A binder for this site on a Flavobacterium lipocalin-like domain-containing protein has to satisfy two kinds of chemistry at once. Greasy, flexible methionines on its strands lie beside polar side chains and acidic loops, so covering the hydrophobic surface risks stranding polar groups without hydrogen-bond partners. All structures and binding effects described here are computed, and none comes from an experiment.

Target sequence: MKKINILFVSALTLGLSFASCNNDDNGGSSSSTPSLEGKWIIAKQGMVMDGQESLTNHQNECSTKKDFMELKSGGIIKDVYYPEDCTADITNGSWSKNGNNVTISFEGEDPFTAQIVTLNETNLKVKFIDAETQMTLVAVFNRG

Starting antibody Fv: VH: QVQLQQSDAELVKPGASVKISCKASGYTFESNLLHWAKQKPEQGLEWIGYINLNNGDTKYNEKFKGKATLTADKSSSTAYMQLNSLTSEDSAVYFCKRNDFAHWGQGTTLTVSS VL: DIQMTQSPASLSVSVGETVTITCRASENDKMFFAWYQQKQGKSPQLLVYAAEQLFDGVPSRFSGSGSGTQYSLKINSLQSEDFGSYYCQHQRGKTLTFGGGTRLEIK

Backbone model:
């Protein structure tokens, strides 16, 4: 049984990344920079191929509800997936941010790091290397 | 633009070894598996294995363990596949391909004379 | 490998016909599923990736679909340049599996 969303592919392989969170930017919190916190509804997903992004619209299995993730203060993240019967499948985890790198650790999964490509008041785009396949994947979200 | 250039065709005797190369160019160095595949005439493609060009990690299809050895030279972005103890069953076209669906080498034809 | 079944193994059809080639995979994983065309003496060329996405430069008469573990490549209004061999591919983790291939020949 597989509950496959691009961002939430099982992390059965752990790649030890030295892309550390060593360089905190202490000066960014007072600006009007859009916050990563909030509800993010997945809109598109895809992969990088030949150095170019190739994106498709996300297909929600539930006809009445949309899959999303929610990033909360205190480094809390929730991933909500709706199968065809629309019963929420919720995965909880933690997140941390260092510059444009976001490390996400869902319960029962190995952590992974995503790079923020776009973050504004309405959109979030991230890229990450999928540890299981080693492909570079892309996800685009709308703020909910 | 990523390109994969493979070494020239080889004609070898049974029992010998051969080493086929695959040079990546136009390469942005990220997560970098390079796969190898075999295709005999009038037959399908078989996955041989991969090598990670960044750290040298390998995995082989069980059918090719002991037959194929994958290595890489990170500084030149070149992967190598050595095939040992050649027989006529090893006569095939061998491809390298990137871990991105789109990029294949041009193929290297190996002929093992009987 | 043995869990990827491609059919038919060969087809003999005329220009202008519509063709459907299928692969049954053991995984429900559209994202890592692709279709290739291979002309004799050439390397495989990507047609469709992520089960349903047409690669740049591929004619719109080609289309891919996937539902559960079954994937299809459809060629509408076949052209003479479409004859050749076709392969599905699935990537599970870091492992590739190819379908057995479909040889598309002119009737």
């Amino acid at each position: 049984m597989k509950k496959i969303n691009i961002l939430f592919v099982s992390a059965l392989t752990l790649g030890l990344s030295f892309a550390s969170c060593n360089n905190d930017d202490n000066g960014g919190s007072s600006s009007s920079t859009p916050s990563l916190e909030g509800k993010w509804i997945i809109a598109k997903q895809g992969m990088v191929m030949d150095g170019q992004e190739s994106l498709t619209n996300h297909q929600n299995e539930c006809s009445t509800k949309k899959d999303f993730m929610e990033l909360k203060s205190g480094g809390i993240i929730k991933d909500v997936y709706y199968p065809e019967d629309c019963t929420a499948d919720i995965t909880n985890g933690s997140w941390s941010k260092n510059g444009n790198n976001v490390t996400i650790s869902f319960e029962g999964e190995d952590p992974f790091t995503a790079q923020i490509v776009t973050l504004n008041e309405t959109n979030l785009k991230v890229k990450f290397i999928d540890a299981e396949t080693q492909m570079t994947l892309v996800a685009v979200f709308n703020r909910g | 633009q990523v390109q994969l250039q493979q070494s020239d065709a080889e004609l070898v005797k049974p029992g010998a070894s051969v080493k086929i190369s695959c040079k990546a160019s136009g390469y942005t160095f990220e997560s970098n598996l390079l796969h190898w595949a075999k295709q005999k005439p009038e037959q399908g493609l078989e996955w041989i294995g991969y090598i990670n060009l960044n750290n040298g990690d390998t995995k082989y299809n069980e059918k090719f363990k002991g037959k194929a050895t994958l290595t890489a030279d990170k500084s030149s972005s070149t992967a190598y596949m050595q095939l040992n103890s050649l027989t006529s069953e090893d006569s095939a076209v061998y491809f390298c391909k990137r871990n991105d669906f789109a990029h294949w080498g041009q193929g290297t034809t190996l002929t093992v004379s009987s | 490998d043995i869990q990827m079944t491609q059919s038919p193994a060969s087809l003999s059809v005329s220009v202008g016909e519509t063709v459907t080639i299928t692969c049954r995979a053991s995984e429900n994983d559209k994202m890592f599923f692709a279709w290739y065309q291979q002309k004799q003496g050439k390397s495989p060329q990507l047609l469709v990736y992520a089960a349903e996405q047409l690669f740049d430069g591929v004619p719109s008469r080609f289309s891919g679909s996937g539902s559960g573990t079954q994937y299809s490549l459809k060629i509408n209004s076949l052209q003479s340049e479409d004859f050749g061999s076709y392969y599905c591919q699935h990537q599970r983790g870091k492992t590739l599996t190819f379908g057995g291939g479909t040889r598309l020949e002119i009737k």

Residues are numbered sequentially along each chain, rather than by an antibody scheme. Antibody residues are marked VH or VL. Each mutant is made from, and compared with, the best design so far, called the parent.

## VH position 53

What does VH L53P do in CDR-H2?

Prediction: Binding is essentially unchanged. Neither leucine nor proline makes steady contact with the target. The pose shifts and VH D100 stops packing against target M49, at no evident cost. The starting design remains the parent.

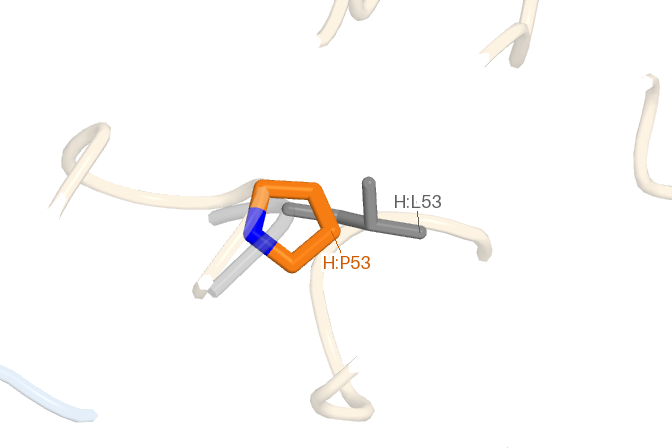
VH L53P, with the old binder laid onto the new pose and no target residue near enough to draw; close-ups show old side chains in gray, new ones in orange and target residues in blue. In every panel, a dashed line is a polar contact in that particular model; the description keeps to bonds found in a majority of the models.

## VH positions 31 and 100

How does VH S31N/D100F fare?

Prediction: It is a poorer predicted binder and is dropped. In the parent, VH S31 in CDR-H1 grazes target Q134, and VH D100 in CDR-H3 rests against target M49. Phenylalanine might seem a natural partner for methionine, but the mutant has no reliable pose, and either change could be responsible.

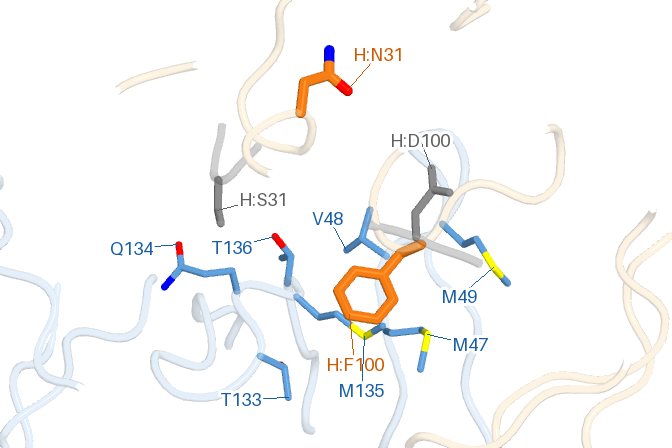
VH S31N/D100F laid onto the parent's pose, near target M47, M49 and T133 to T136.

## VH position 99 and VL position 49

What follows from combining VH N99Y with VL Y49M?

Prediction: The pair is predicted to impair binding severely. VH N99 in CDR-H3 hydrogen-bonds to the backbone of target T133 and Q134. The framework residue VL Y49 lies against target M49 and S54, hydrogen-bonding to the serine. Both polar arrangements are put at risk, but the mutant cannot be placed with confidence and the blame cannot be divided. The parent stays.

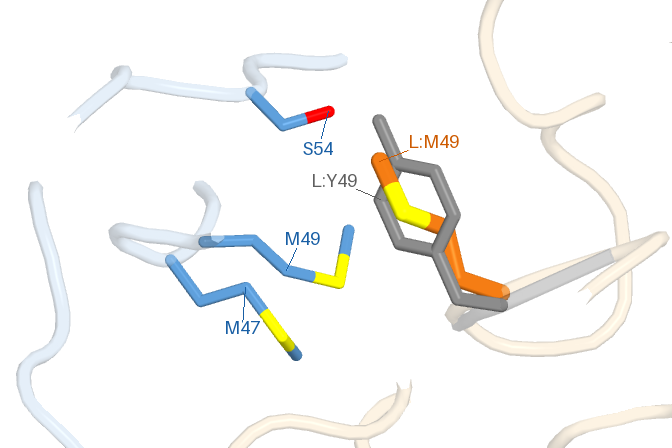
VL Y49M laid onto the parent's pose, beside target M47, M49 and S54.

## VH position 31

Does VH S31T make a difference?

Prediction: It comes out level with the parent and is not kept. Serine brushes target Q134, while threonine, with its extra methyl group, brushes target T136. VH D100 again loses its packing on target M49, suggesting that this contact contributes little.

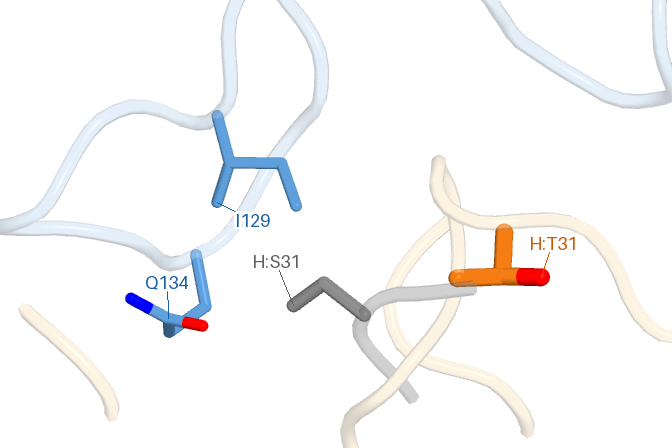
VH S31T with target I129 and Q134.

## VL position 91

What happens when VL Q91N shortens a CDR-L3 side chain?

Prediction: The mutant comes out far behind and is discarded. The glutamine hydrogen-bonds to the backbone of target T133. Asparagine keeps the amide but is a methylene shorter, so it may reach less well or fit its own loop poorly. No dependable pose is available to settle this.

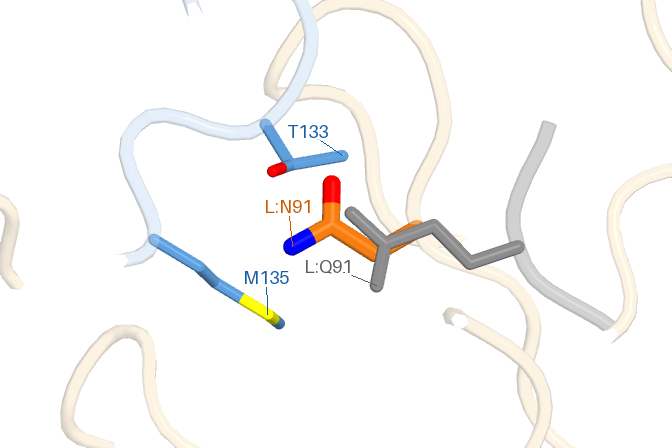
VL Q91N with target T133 and M135.

## VL positions 55 and 93

How does VL F55L/G93P compare with the parent?

Prediction: It is predicted to bind much worse, so the parent stands. VL F55 in CDR-L2 packs against target M49, and VL G93 in CDR-L3 skims target E132 and T133. Leucine gives up an aromatic face and proline restricts the backbone. Either could matter, and the mutant's placement is uncertain.

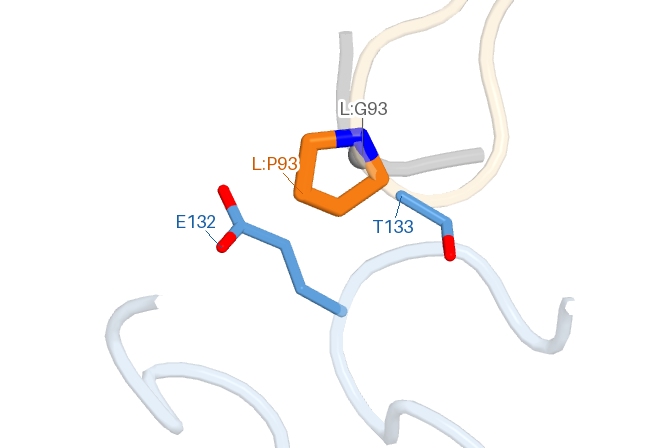
VL G93P laid onto the parent's pose, beside target E132 and T133.

## Arginine at VL position 93

What is the effect of VL G93R?

Prediction: The change is predicted to destabilize the complex and is rejected. Arginine could in principle pair with target E132, which the glycine only just reaches, but no convincing pose emerges. The loop may need glycine's small size or backbone freedom.

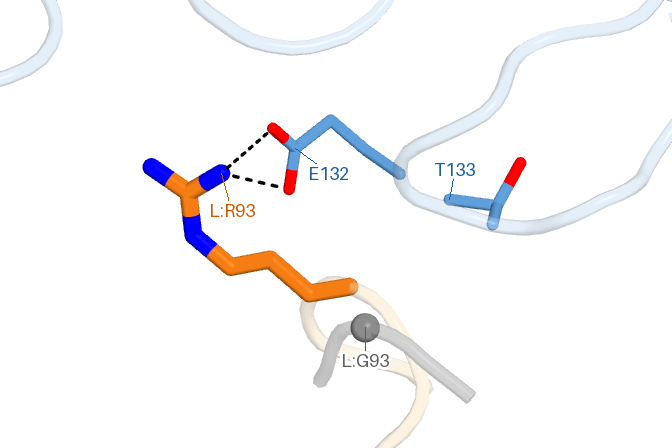
VL G93R with target E132 and T133.

## VL position 49

How does the framework respond to VL Y49K?

Prediction: The mutant falls behind in the prediction and is set aside. It loses the ring that covers target M49 and the tyrosine's hydrogen bond to target S54. Its own contacts are uncertain, but a charge beside the methionines is plausibly costly to bury.

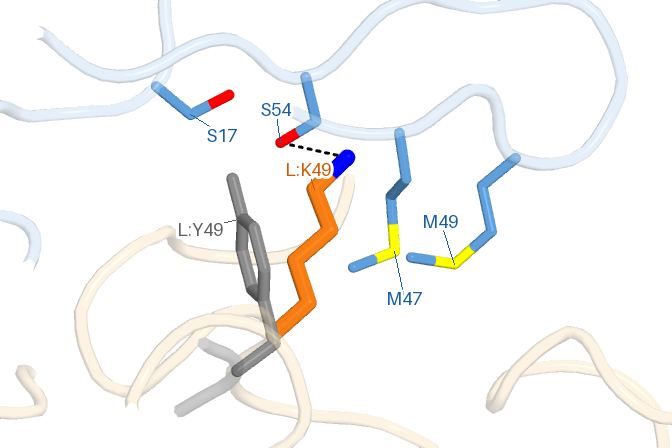
VL Y49K with target S17, M47, M49 and S54.

## VH position 52

What comes of VH N52S in CDR-H2?

Prediction: Predicted binding holds about steady, and the parent is retained. Asparagine's glancing contact with target Q134 disappears. As the pose shifts, VH F29 settles against target T136 and VH D100 leaves target M49, with no net benefit.

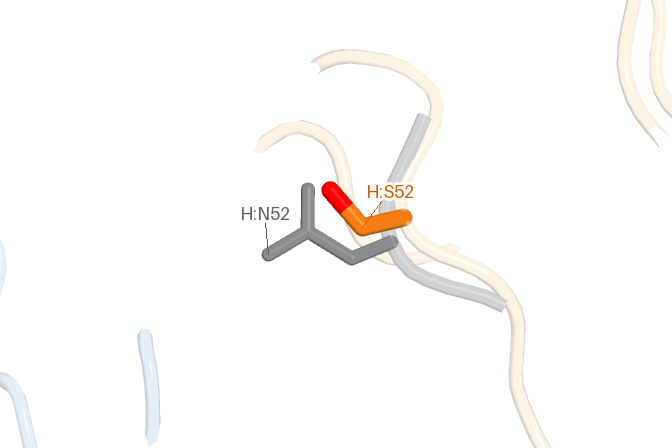
VH N52S, with the old binder laid onto the new pose and no target residue near enough to draw.

## Glutamate at VL position 93

How does VL G93E fare?

Prediction: This is a poorer predicted binder, and it is not kept. No trustworthy pose replaces the glycine's light contact with target E132 and T133. Repulsion from target E132 is possible, but arginine also does worse here, so crowding or backbone strain explains both more simply.

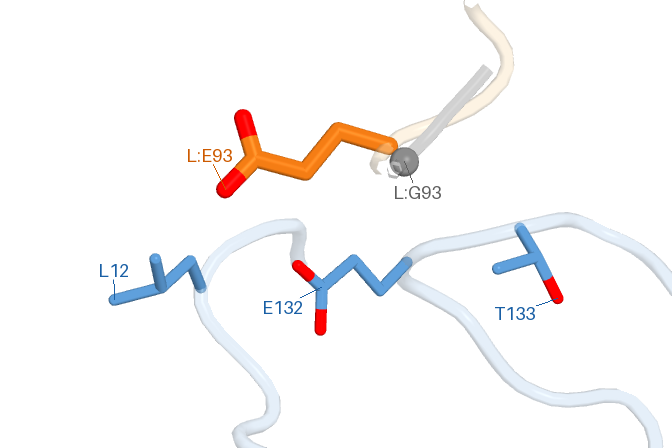
VL G93E laid onto the parent's pose, near target L12, E132 and T133.

## VL positions 31 and 49

What does VL M31L/Y49V do?

Prediction: The pair is predicted to improve binding, and this mutant becomes the parent. In CDR-L1, VL L31 keeps the methionine's contacts with target G46 and M47 and adds target F8. VL V49 gives up target S54 but packs on target M47 as well as M49. Elsewhere, VL Q91 packs against target M135, while VH F29 meets target F128 and forms a backbone hydrogen bond with target T136.

Compact, branched hydrocarbons may let the antibody sit more snugly on the methionines, though neither change can be credited alone. The tyrosine's hydrogen bond is evidently dispensable in this combination.

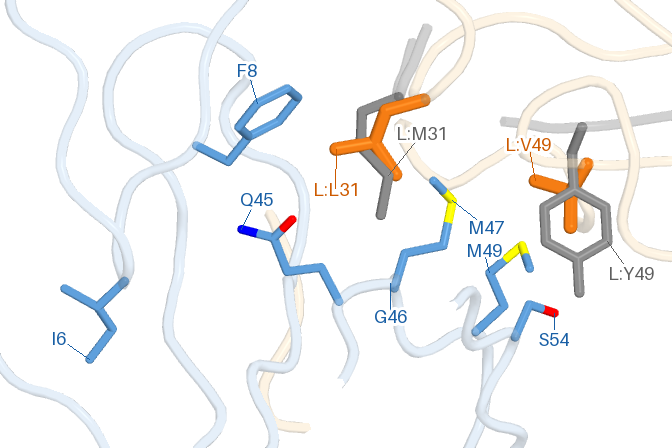
VL M31L/Y49V with target F8, G46, M47, M49 and S54 among the residues drawn.

## VH position 101

What happens with VH F101P in CDR-H3?

Prediction: The mutant is predicted to bind worse and is dropped. Phenylalanine spans target M47, M49 and M135, whereas proline no longer reaches M47. The pose shifts, and VH F29 loses its bond to target T136 as VH H103 gains one to target D50. That exchange apparently cannot replace a broad aromatic ring among the methionines.

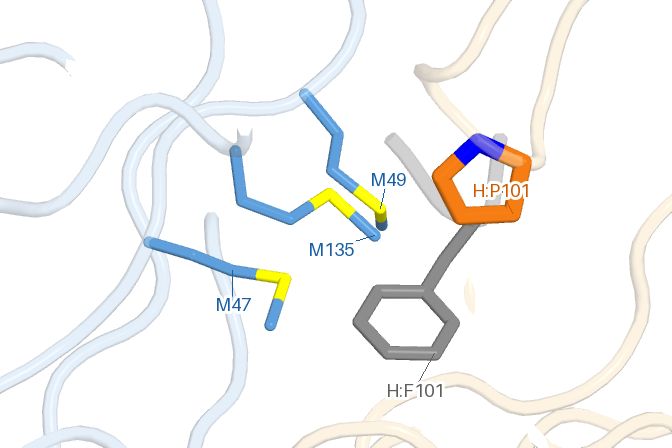
VH F101P with target M47, M49 and M135.

## VL position 28

Does VL N28K matter in CDR-L1?

Prediction: It leaves binding about the same and is not carried forward. Neither side chain engages the target steadily. VL Q53 picks up packing against target S54, without noticeable effect.

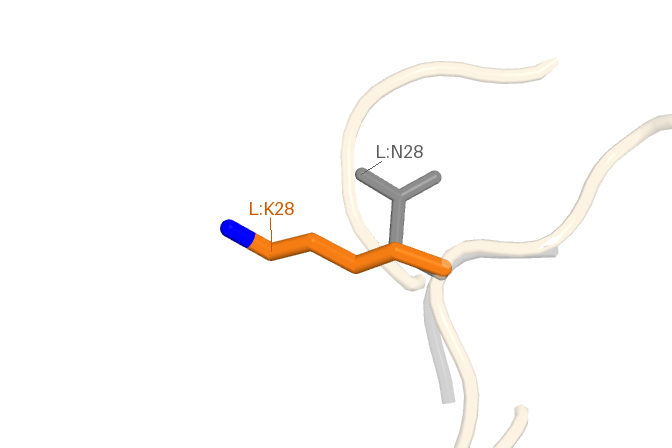
VL N28K, with the old binder laid onto the new pose and no target residue near enough to draw.

## VL position 52

What is the effect of VL E52D in CDR-L2?

Prediction: It is predicted to stabilize the complex, giving a new parent. Glutamate has no steady target contact, but aspartate hydrogen-bonds to target T56, perhaps because the shorter side chain holds its carboxylate in a better place. VL K30 also bonds to and packs on that threonine, and VL L31 reaches target Q45. These gains seem to outweigh the loss of VH F29's packing on target K127 and F128 and of VL Q91's bond to target T133.

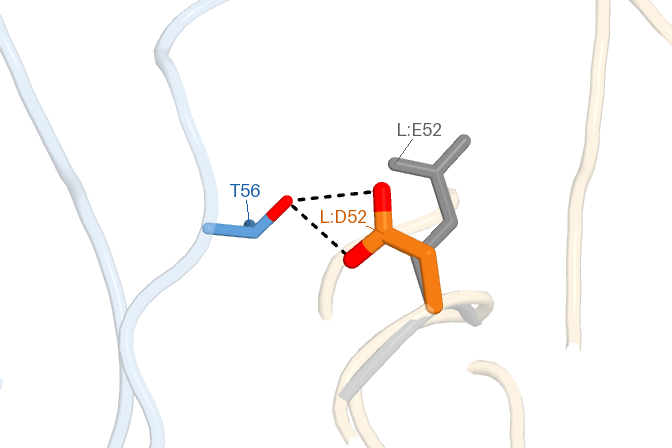
VL E52D beside target T56, with the old binder laid onto the new pose.

## VL position 30

How does VL K30Y fare in CDR-L1?

Prediction: The mutant comes out ahead and takes over as parent. Lysine packs on target T56 and Q59 and hydrogen-bonds to the threonine. Tyrosine keeps the packing and bonds instead to target Q45 and the backbone of target Q59. VL G66 in the framework also gains a backbone hydrogen bond to that Q59. A rigid ring with a polar tip probably suits this uncharged, polar patch.

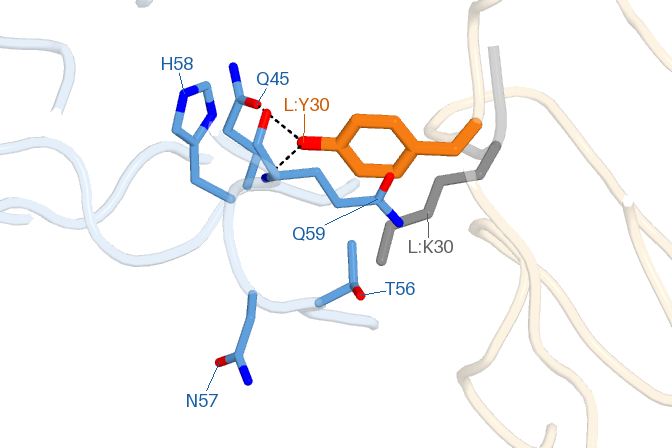
VL K30Y with target Q45 and T56 to Q59.

## VH position 100

What does VH D100N do?

Prediction: It is predicted to impair binding sharply, and the parent is kept. The aspartate now only grazes target M49 and the mutant has no reliable pose, so the contacts do not explain this. The carboxylate may help shape CDR-H3, which would also fit the earlier VH S31N/D100F result.

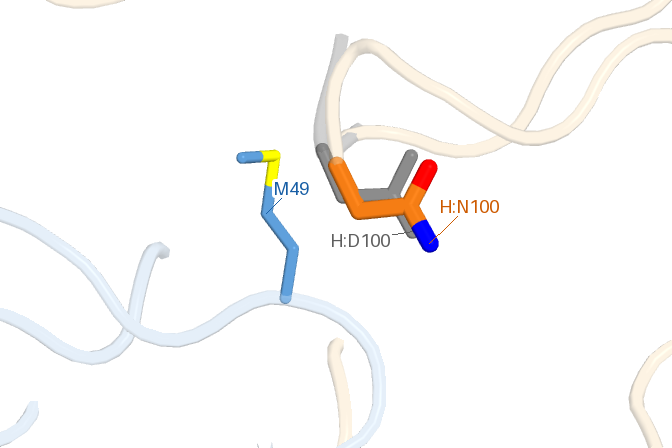
VH D100N laid onto the parent's pose, beside target M49.

## VL positions 49 and 94

How does VL V49H/K94Y compare?

Prediction: It is a much poorer predicted binder and is discarded. VL V49 packs on target M47 and M49, while VL K94 in CDR-L3 hydrogen-bonds to the backbone of target A131 and lies against target Q134. Histidine brings polarity to the methionines, and tyrosine removes a positive charge near an acidic loop. With the pose uncertain, neither can be singled out.

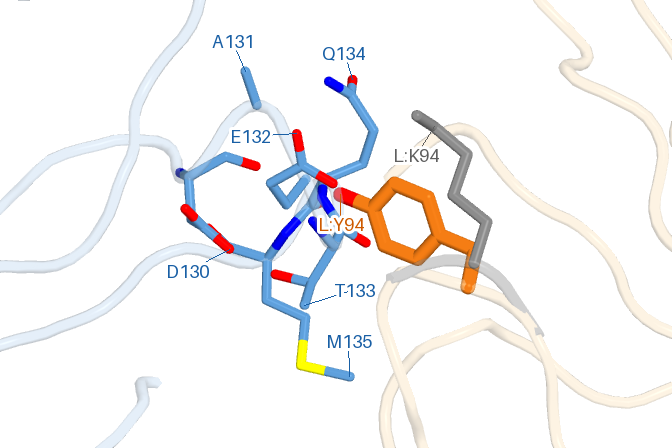
VL K94Y laid onto the parent's pose, beside target D130 to M135.

## What the target asks of a binder

The best design carries VL K30Y/M31L/Y49V/E52D with VH unchanged. It is predicted to bind far better than the start, and its modelled interface is confident.

Final sequence: VH: QVQLQQSDAELVKPGASVKISCKASGYTFESNLLHWAKQKPEQGLEWIGYINLNNGDTKYNEKFKGKATLTADKSSSTAYMQLNSLTSEDSAVYFCKRNDFAHWGQGTTLTVSS VL: DIQMTQSPASLSVSVGETVTITCRASENDYLFFAWYQQKQGKSPQLLVVAADQLFDGVPSRFSGSGSGTQYSLKINSLQSEDFGSYYCQHQRGKTLTFGGGTRLEIK

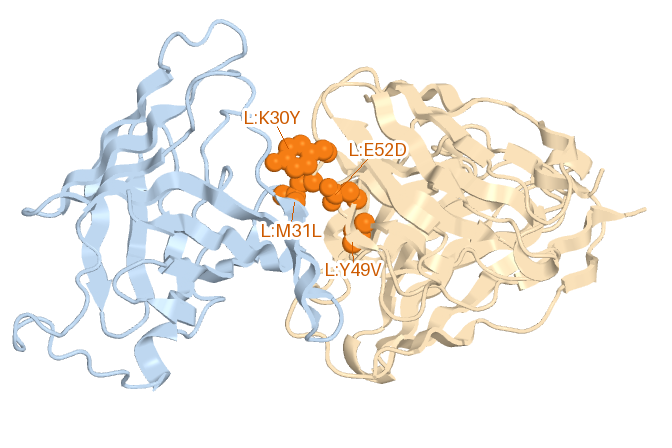
The final complex, with the target in pale blue, the binder in pale orange and the changed side chains as orange spheres.

The predictions favor hydrophobic cover for target M47, M49 and M135: aromatic rings at VH F101, VL F32 and VL F55, alongside aliphatic VL L31, L46 and V49. At the polar edge formed by target Q45, T56 and Q59, they favor tyrosine at VL 30 and a short carboxylate at VL 52. The backbone of target A131, T133 and Q134 takes hydrogen bonds from VL K94, VH N99 and VH S31, respectively, although these roles rest mainly on the modelled structure.

They disfavor lysine at VL 49, proline at VH 101 and replacing VL G93 with a large charged residue. They also favor keeping VL Q91 and VH D100, where even close chemical relatives carry a large predicted cost. The changes tried alone at VH 31, 52 and 53 and VL 28 make little predicted difference.